The starting design was a 68-residue minibinder that laid two helices across a largely helical face of its target, a bacterial PIN domain-containing protein.

Target sequence: MKYLLDTHAFLWAVFSPEKLSVNAKLLIKDGENLLFLSTISFWEISLKYGLGKLELTGCVPEELPEVASAMQLELLHPSPEDMASFHRLPRVAHKDPFDRLIIWQTLQNKLHLVSKDQRLSEYQPLGLKVVW

Starting binder: QYVPAELSPDARRRAEKLLSLYLRLGVSKEVIGEVIELVVVRVDGPGTRVFIDKRGRIVVLKEKSPNQ

The two are predicted to dock like this:
Amino acid sequence: MKYLLDTHAFLWAVFSPEKLSVNAKLLIKDGENLLFLSTISFWEISLKYGLGKLELTGCVPEELPEVASAMQLELLHPSPEDMASFHRLPRVAHKDPFDRLIIWQTLQNKLHLVSKDQRLSEYQPLGLKVVW
Amino acid sequence: QYVPAELSPDARRRAEKLLSLYLRLGVSKEVIGEVIELVVVRVDGPGTRVFIDKRGRIVVLKEKSPNQ
Repeated sequence: MKYLLDTHAFLWAVFSPEKLSVNAKLLIKDGENLLFLSTISFWEISLKYGLGKLELTGCVPEELPEVASAMQLELLHPSPEDMASFHRLPRVAHKDPFDRLIIWQTLQNKLHLVSKDQRLSEYQPLGLKVVW
Repeated sequence: QYVPAELSPDARRRAEKLLSLYLRLGVSKEVIGEVIELVVVRVDGPGTRVFIDKRGRIVVLKEKSPNQ
């Protein structure tokens, strides 16, 4: 199976793995699974860090790509096609632009999204597959 | 049924890289042990356990196979 970690799932895997669910740990540990992280997550982290809305224990955002590599996360870069077609993602009550972009990447690349966010249920009728 | 073991060469390289990186980050040995286990289990299989001992060394246990 192919899984995309959302930004919080990634940060928990790096800094607070005890906050991952049992299921999330199992799918991360399974070597038959392909694990992805969107480079949009690095942008979200960097922006929130600079605004003082996110703190990183003992590091700066620039160090996180090396950590992701060491954790065997494949980087999912936004394609021009996916970004240009983003307007096709219907509006729902959930409005976070970073989350919506990651959701669109998940749909366009036919991935399962690893996320604890209960608000993502609004996207499940659109075909979003969420696990936790 | 867990016994002392060695990591495969690839799992060992990844574990040592993570240890070195995380020592620079200043996170606890408990966190580094759990993160290393997440990674090395992907390489060496689900029967692999990892701990960091009091001296900061990587300790590996593997589940005994049926014919061991």

On the binder's first helix, L18, L21, Y22 and L25 rested against target residues including V14, C59, V67 and A70, while R24 formed a salt bridge with target E63. On the second helix, V35, L38 and V39 met target P17, I28 and M71, respectively. Binder E34 and E37 paired with target K25 and K29, and binder R42 hydrogen bonded to the backbone around a target loop.

All structures here were computed, and each effect on binding was judged from a structure prediction model's assessment of the interface, with nothing measured. Each design was compared with the parent sequence, meaning the best one up to that point.

## Design 1: R42K

R42K, in the second helix, reduced predicted binding and was dropped. Arginine had hydrogen bonded to the backbone of target I28, D30 and N33 while lying against target G31 and L35. Its guanidinium group can reach several carbonyls over a wider span than lysine's single amine, which may have mattered in this sequence. The lysine design could not be placed reliably on the target, so its contacts were unknown.

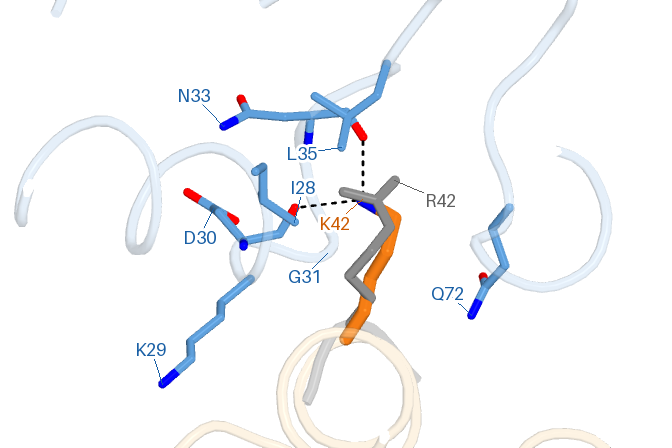
R42K near target I28, K29, D30 and N33, with the old side chain in gray, the new one in orange and target residues in blue. Only one of the repeated predictions is pictured each time, with dashes for its possible hydrogen bonds; the text counts only contacts that most of the models share.

## Design 2: L18F

With L18F, predicted binding fell sharply, so leucine stayed. This first-helix residue had sat against target A70, and the mutant gave no dependable binding mode. An alanine lets a partner helix come close, so there was plausibly too little room for a rigid aromatic ring.

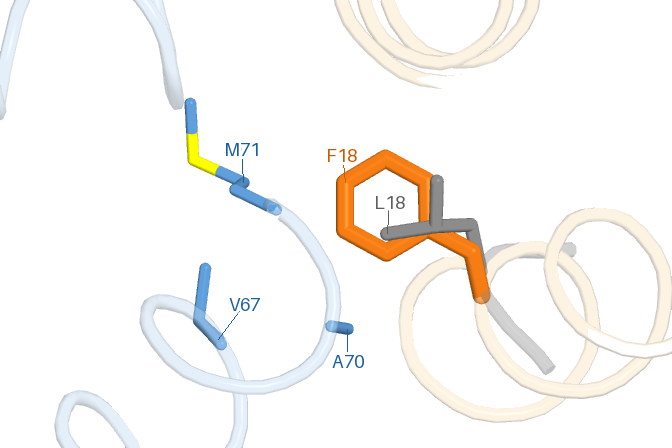
L18F beside target V67, A70 and M71.

## Design 3: V39L

V39L greatly reduced predicted binding and was discarded. Valine had touched target M71 from the second helix, whereas the leucine complex was too uncertain to read. Leucine is also hydrophobic but reaches farther, which suggested a problem of fit.

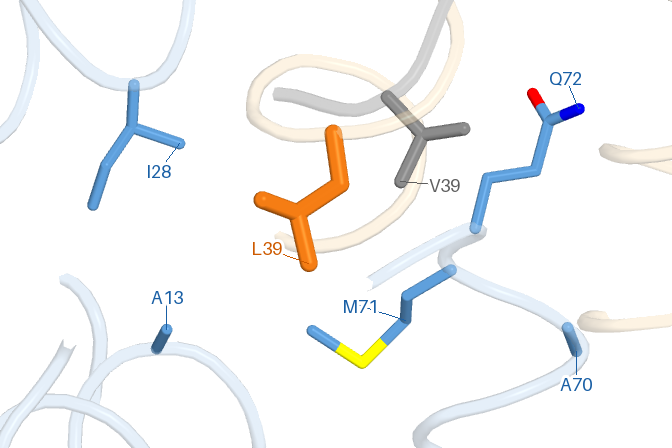
V39L with target A13, I28 and M71.

## Design 4: Y22L

Y22L gave a large improvement in predicted binding and became the parent sequence. On the first helix, tyrosine had leaned on target V14 and hydrogen bonded to its backbone, while leucine only grazed it. New contacts appeared along the helix, from binder K17, L18 and L25 to target A70, M71 and E63, respectively, although binder R42 stopped packing against target I28. Removing the long aromatic side chain may have let the helix settle more favorably, outweighing the lost hydrogen bond.

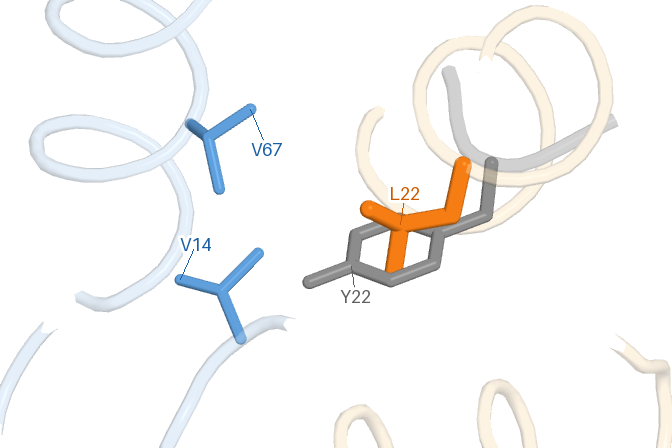
Y22L next to target V14 and V67.

## Design 5: V31T/L38M

Predicted binding improved with V31T/L38M, and both second-helix mutations were carried forward. Threonine kept valine's contact with target P17. Methionine stayed against target K29 but exchanged target K25 for L20. The salt bridges shifted too, as binder E34 gained one with target K25 and binder E37 lost its own with target K29. Flexible methionine may have fitted the surface better, or polar threonine may have suited a partly exposed site, but neither mutation was tested alone.

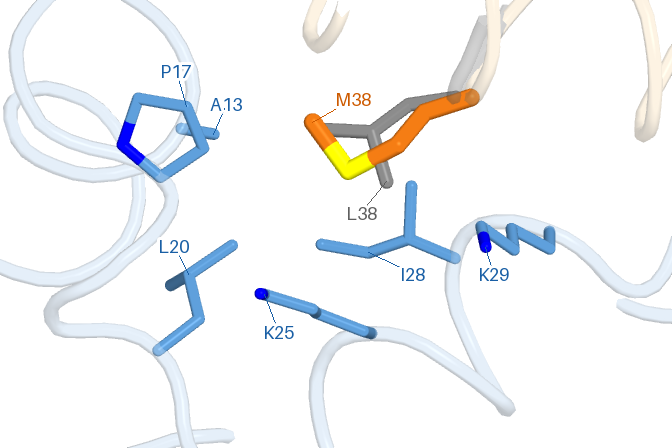
L38M among target L20, K25, I28 and K29.

## Design 6: R42S

R42S reduced predicted binding by a wide margin and was not kept. Serine preserved the main-chain hydrogen bond to target K29 and a hydrogen bond to target Q72. It lost arginine's bonds to the backbone of target I28, D30 and N33, along with the packing against target G31 and L35. The likely cause was reach, since serine is too short to span that loop.

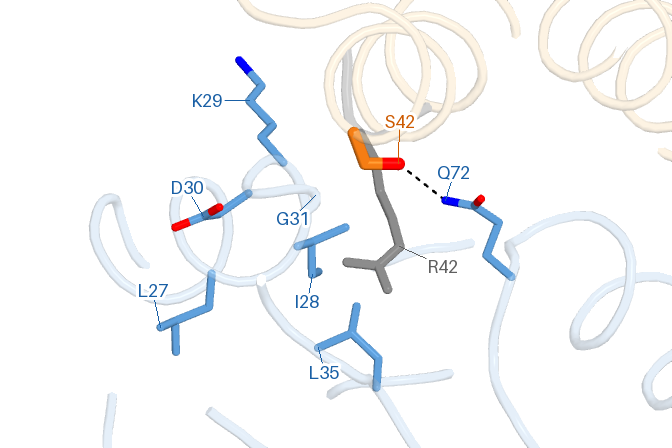
R42S with target I28, K29, D30, L35 and Q72.

## Design 7: M38Y

A large reduction in predicted binding followed M38Y, and methionine was retained. Tyrosine gave up target L20 and spread over target P17, K25, I28 and K29. Binder E37 regained its salt bridge, but binder V35 came away from target P17. The ring may have propped the helix out of position, a reminder that touching more residues need not mean fitting them better.

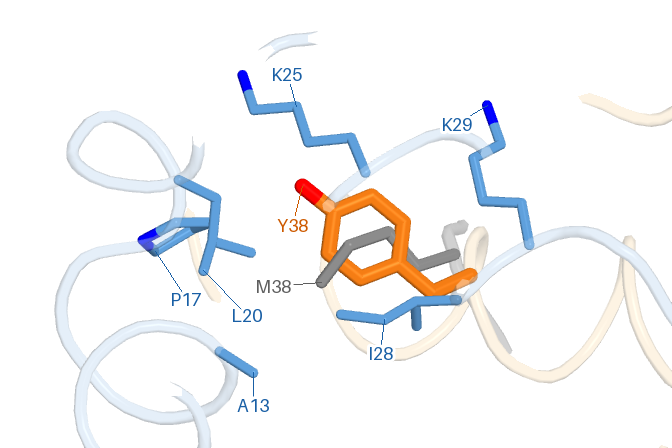
M38Y among target P17, L20, K25, I28 and K29.

## Design 8: F51Y

F51Y left predicted binding essentially unchanged, and the parent sequence stood. The position lay on the binder's second strand, where neither residue made a lasting contact with the target. The added hydroxyl therefore had no evident partner across the interface.

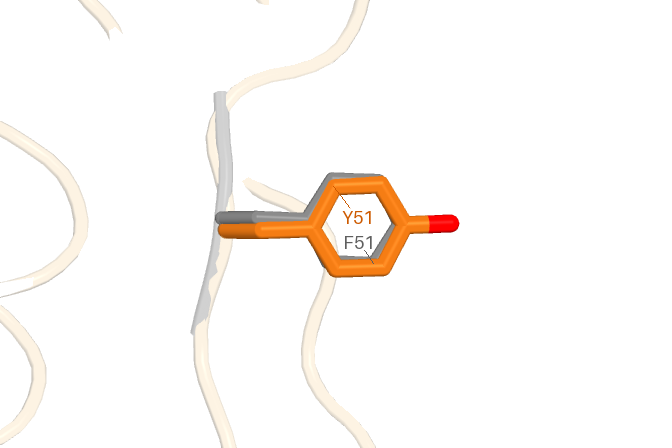
F51Y, with no target residue near enough to be drawn.

## Design 9: L25W

L25W improved predicted binding and entered the parent sequence. Leucine, at the end of the first helix, had touched target C59 and E63. Tryptophan kept those contacts, extended to target F15, G58 and V67, and hydrogen bonded to target E63. Elsewhere, binder E37 paired with target K29 again and binder L18 lost target M71. The indole probably suited this mixed patch because it offers both a broad nonpolar face and an NH donor.

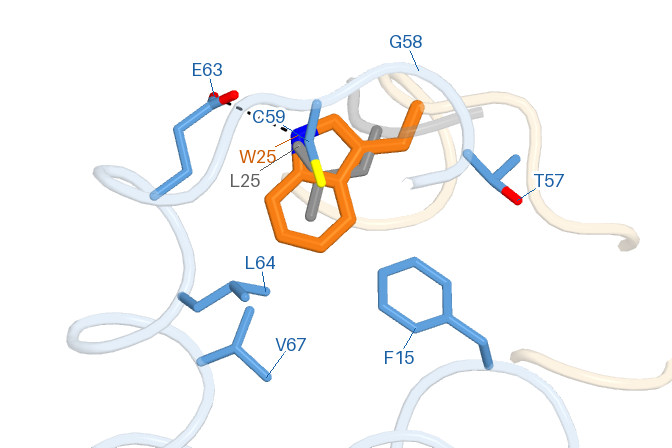
L25W with target F15, G58, C59, E63 and V67.

## Design 10: L21R

Predicted binding held level with L21R, which was not adopted. Leucine had rested on target E66 from the first helix. Arginine added a salt bridge to that glutamate and also reached target V67. An exposed ion pair often gains little over leaving both charges in water, which could explain the lack of benefit.

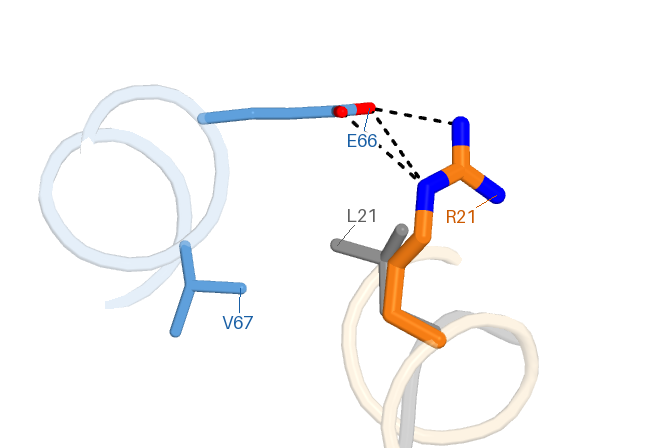
L21R beside target E66 and V67.

## Design 11: L22H/V41I

L22H/V41I made no appreciable difference to predicted binding, and neither mutation was kept. Histidine restored the hydrogen bond to the backbone of target V14, and isoleucine met target K29 as valine had. Binder W25 gained target V14, while binder V27 lost target F15 and binder E37 lost its salt bridge. Unless the mutations offset each other, the bond to target V14 was neither needed nor harmful, pointing to size as tyrosine's earlier drawback.

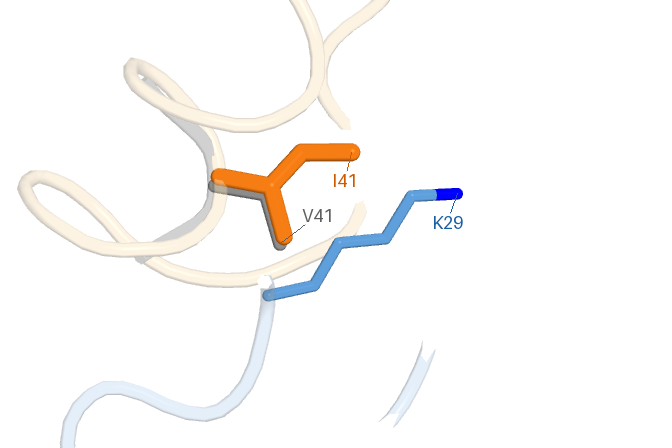
V41I next to target K29.

## Design 12: V27I

After V27I, predicted binding was about the same, so valine remained. Both side chains lay against target F15 from the loop between the binder's helices. The extra carbon found no new partner, although binder M38 picked up target A13.

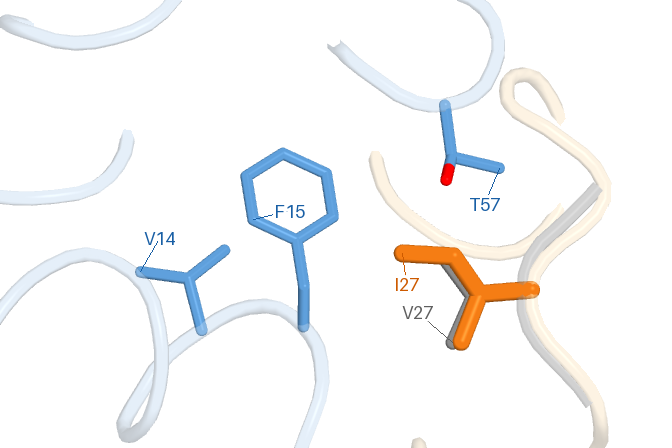
V27I near target V14, F15 and T57.

## Design 13: R42K

On this parent sequence, R42K left predicted binding roughly unchanged, and arginine stayed. Lysine still hydrogen bonded to the backbone of target D30 and N33 and lay against target K29 and L35, though the bonds to target I28 and Q72 were gone. Unlike serine, it was long enough to hold much of the loop. The same mutation had set back the starting design, so the mutations adopted since may have made the interface more forgiving.

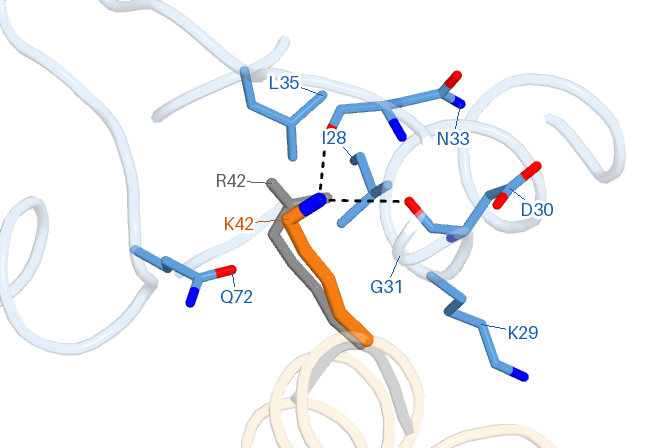
R42K with target K29, D30, N33, L35 and Q72.

## Design 14: V27L/M38L

V27L/M38L had little effect on predicted binding and was set aside. Binder L27 kept target F15 and added T57. Binder L38 left target L20 for A13, K25 and I28, while binder E34 lost its salt bridge to target K25. Gains and losses may have balanced, and methionine did not appear essential in this combination.

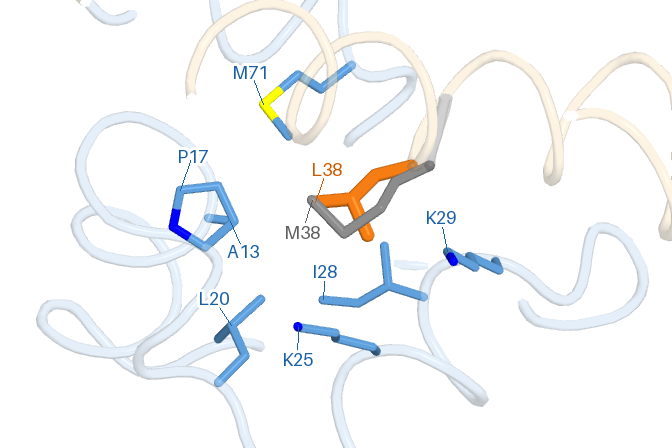
M38L among target A13, L20, K25, I28 and K29.

## Design 15: L18I/V43I

Predicted binding stayed much as it was with L18I/V43I, leaving the parent sequence in place. Binder I18 sat on target A70 as leucine had, and binder position 43 only brushed target Q72 with either residue. Tolerance of an isomer of leucine supported the idea that phenylalanine had been too bulky at position 18.

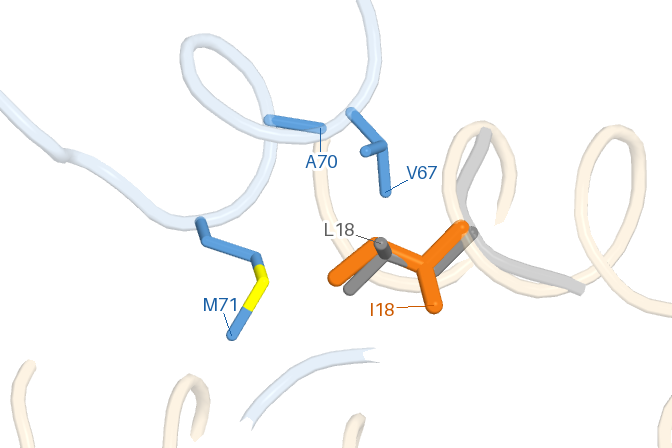
L18I beside target V67, A70 and M71.

## Design 16: E34Q/M38A

E34Q/M38A was neutral for predicted binding and was not carried forward. Glutamine stayed on target P17, giving up the salt bridge with target K25 but also removing a negative charge near target E18. Alanine kept target K29 and lost L20, while binder T31 and R42 gained packing against target F15 and I28, respectively. The electrostatic changes may have cancelled, and position 38 seemed to accept shrinking more readily than an aromatic ring.

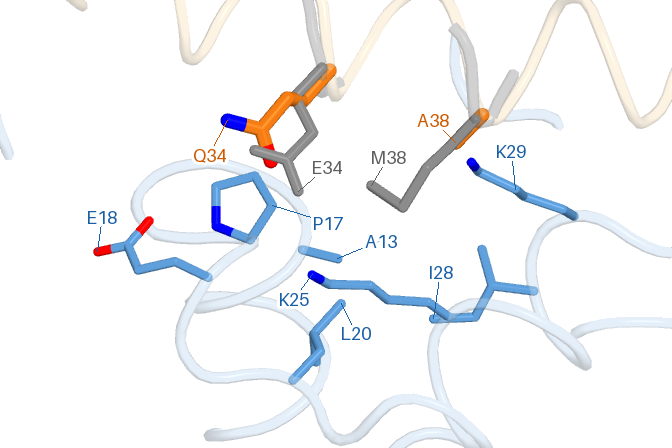
E34Q/M38A with target P17, E18, L20, K25 and K29.

## Design 17: V39R

V39R cut predicted binding steeply and was rejected. Arginine still touched target M71, but binder R14 lost its hydrogen bond to the backbone of target A70, and binder R42 lost its bond to target Q72. Together with V39L, this suggested a tight site where longer side chains disturbed the fit. Placing a charge against methionine probably added to the cost.

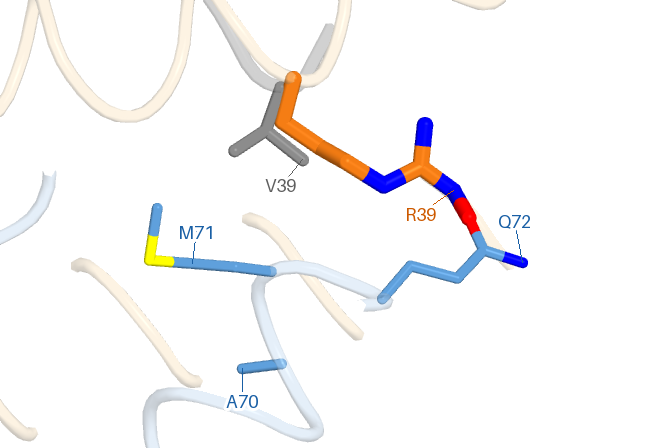
V39R near target A70, M71 and Q72.

## Design 18: L18Y/E34W

Predicted binding was greatly reduced by L18Y/E34W, so the parent sequence was kept. Binder L18 had met target A70, and binder E34 had touched target P17 and paired with target K25. The mutant had no trustworthy placement to compare. A ring at position 18 was a reasonable suspect after L18F, but the tryptophan's share could not be separated.

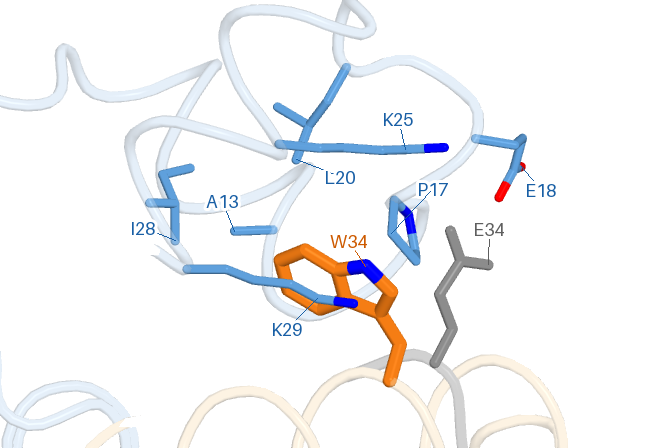
E34W with target P17, E18 and K25.

## Design 19: L21M

L21M produced no clear change in predicted binding and was not retained. Methionine kept the contact with target E66 and added V67, much as arginine had. Position 21 appeared to accept several fairly long side chains, charged or not.

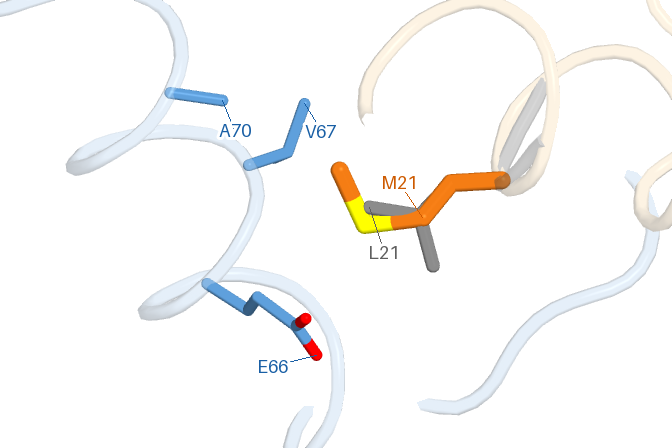
L21M beside target E66, V67 and A70.

## The final sequence and what the predictions favored

The best sequence came from design 9 and carried Y22L/L25W/V31T/L38M. Its predicted binding was greatly improved over the start, and its interface was modelled with confidence.

Final binder: QYVPAELSPDARRRAEKLLSLLLRWGVSKETIGEVIEMVVVRVDGPGTRVFIDKRGRIVVLKEKSPNQ

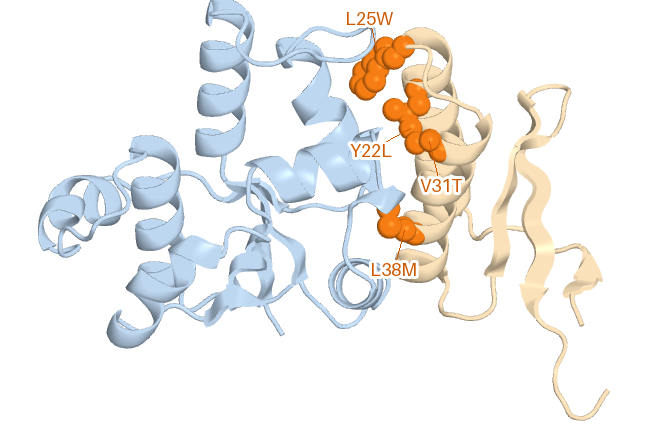
The whole final complex, with the target in pale blue, the binder in pale orange and the Y22L/L25W/V31T/L38M side chains as orange spheres.

The predictions favored a binder anchored at positions 25 and 42. Tryptophan at 25 covered the target patch around F15, C59 and V67 and hydrogen bonded to target E63. Position 42 called for a long donor that could reach the target backbone at D30 and N33, with arginine the safer choice and lysine adequate only in the improved sequence.

Between those anchors, the predictions favored modest aliphatic side chains on the binder: leucine or isoleucine at 18, valine at 39, and leucine at 22, where histidine was also tolerated alongside V41I. T31 and M38 helped as a pair, though leucine and alanine at 38 were tolerated in other pairs. Binder positions 21, 27, 41, 43 and 51 accepted the mutations tried, and an added salt bridge at 21 brought no predicted gain. The choices to avoid were aromatic rings at 18, tyrosine at 22 or 38, longer side chains such as leucine or arginine at 39, and a residue as short as serine at 42.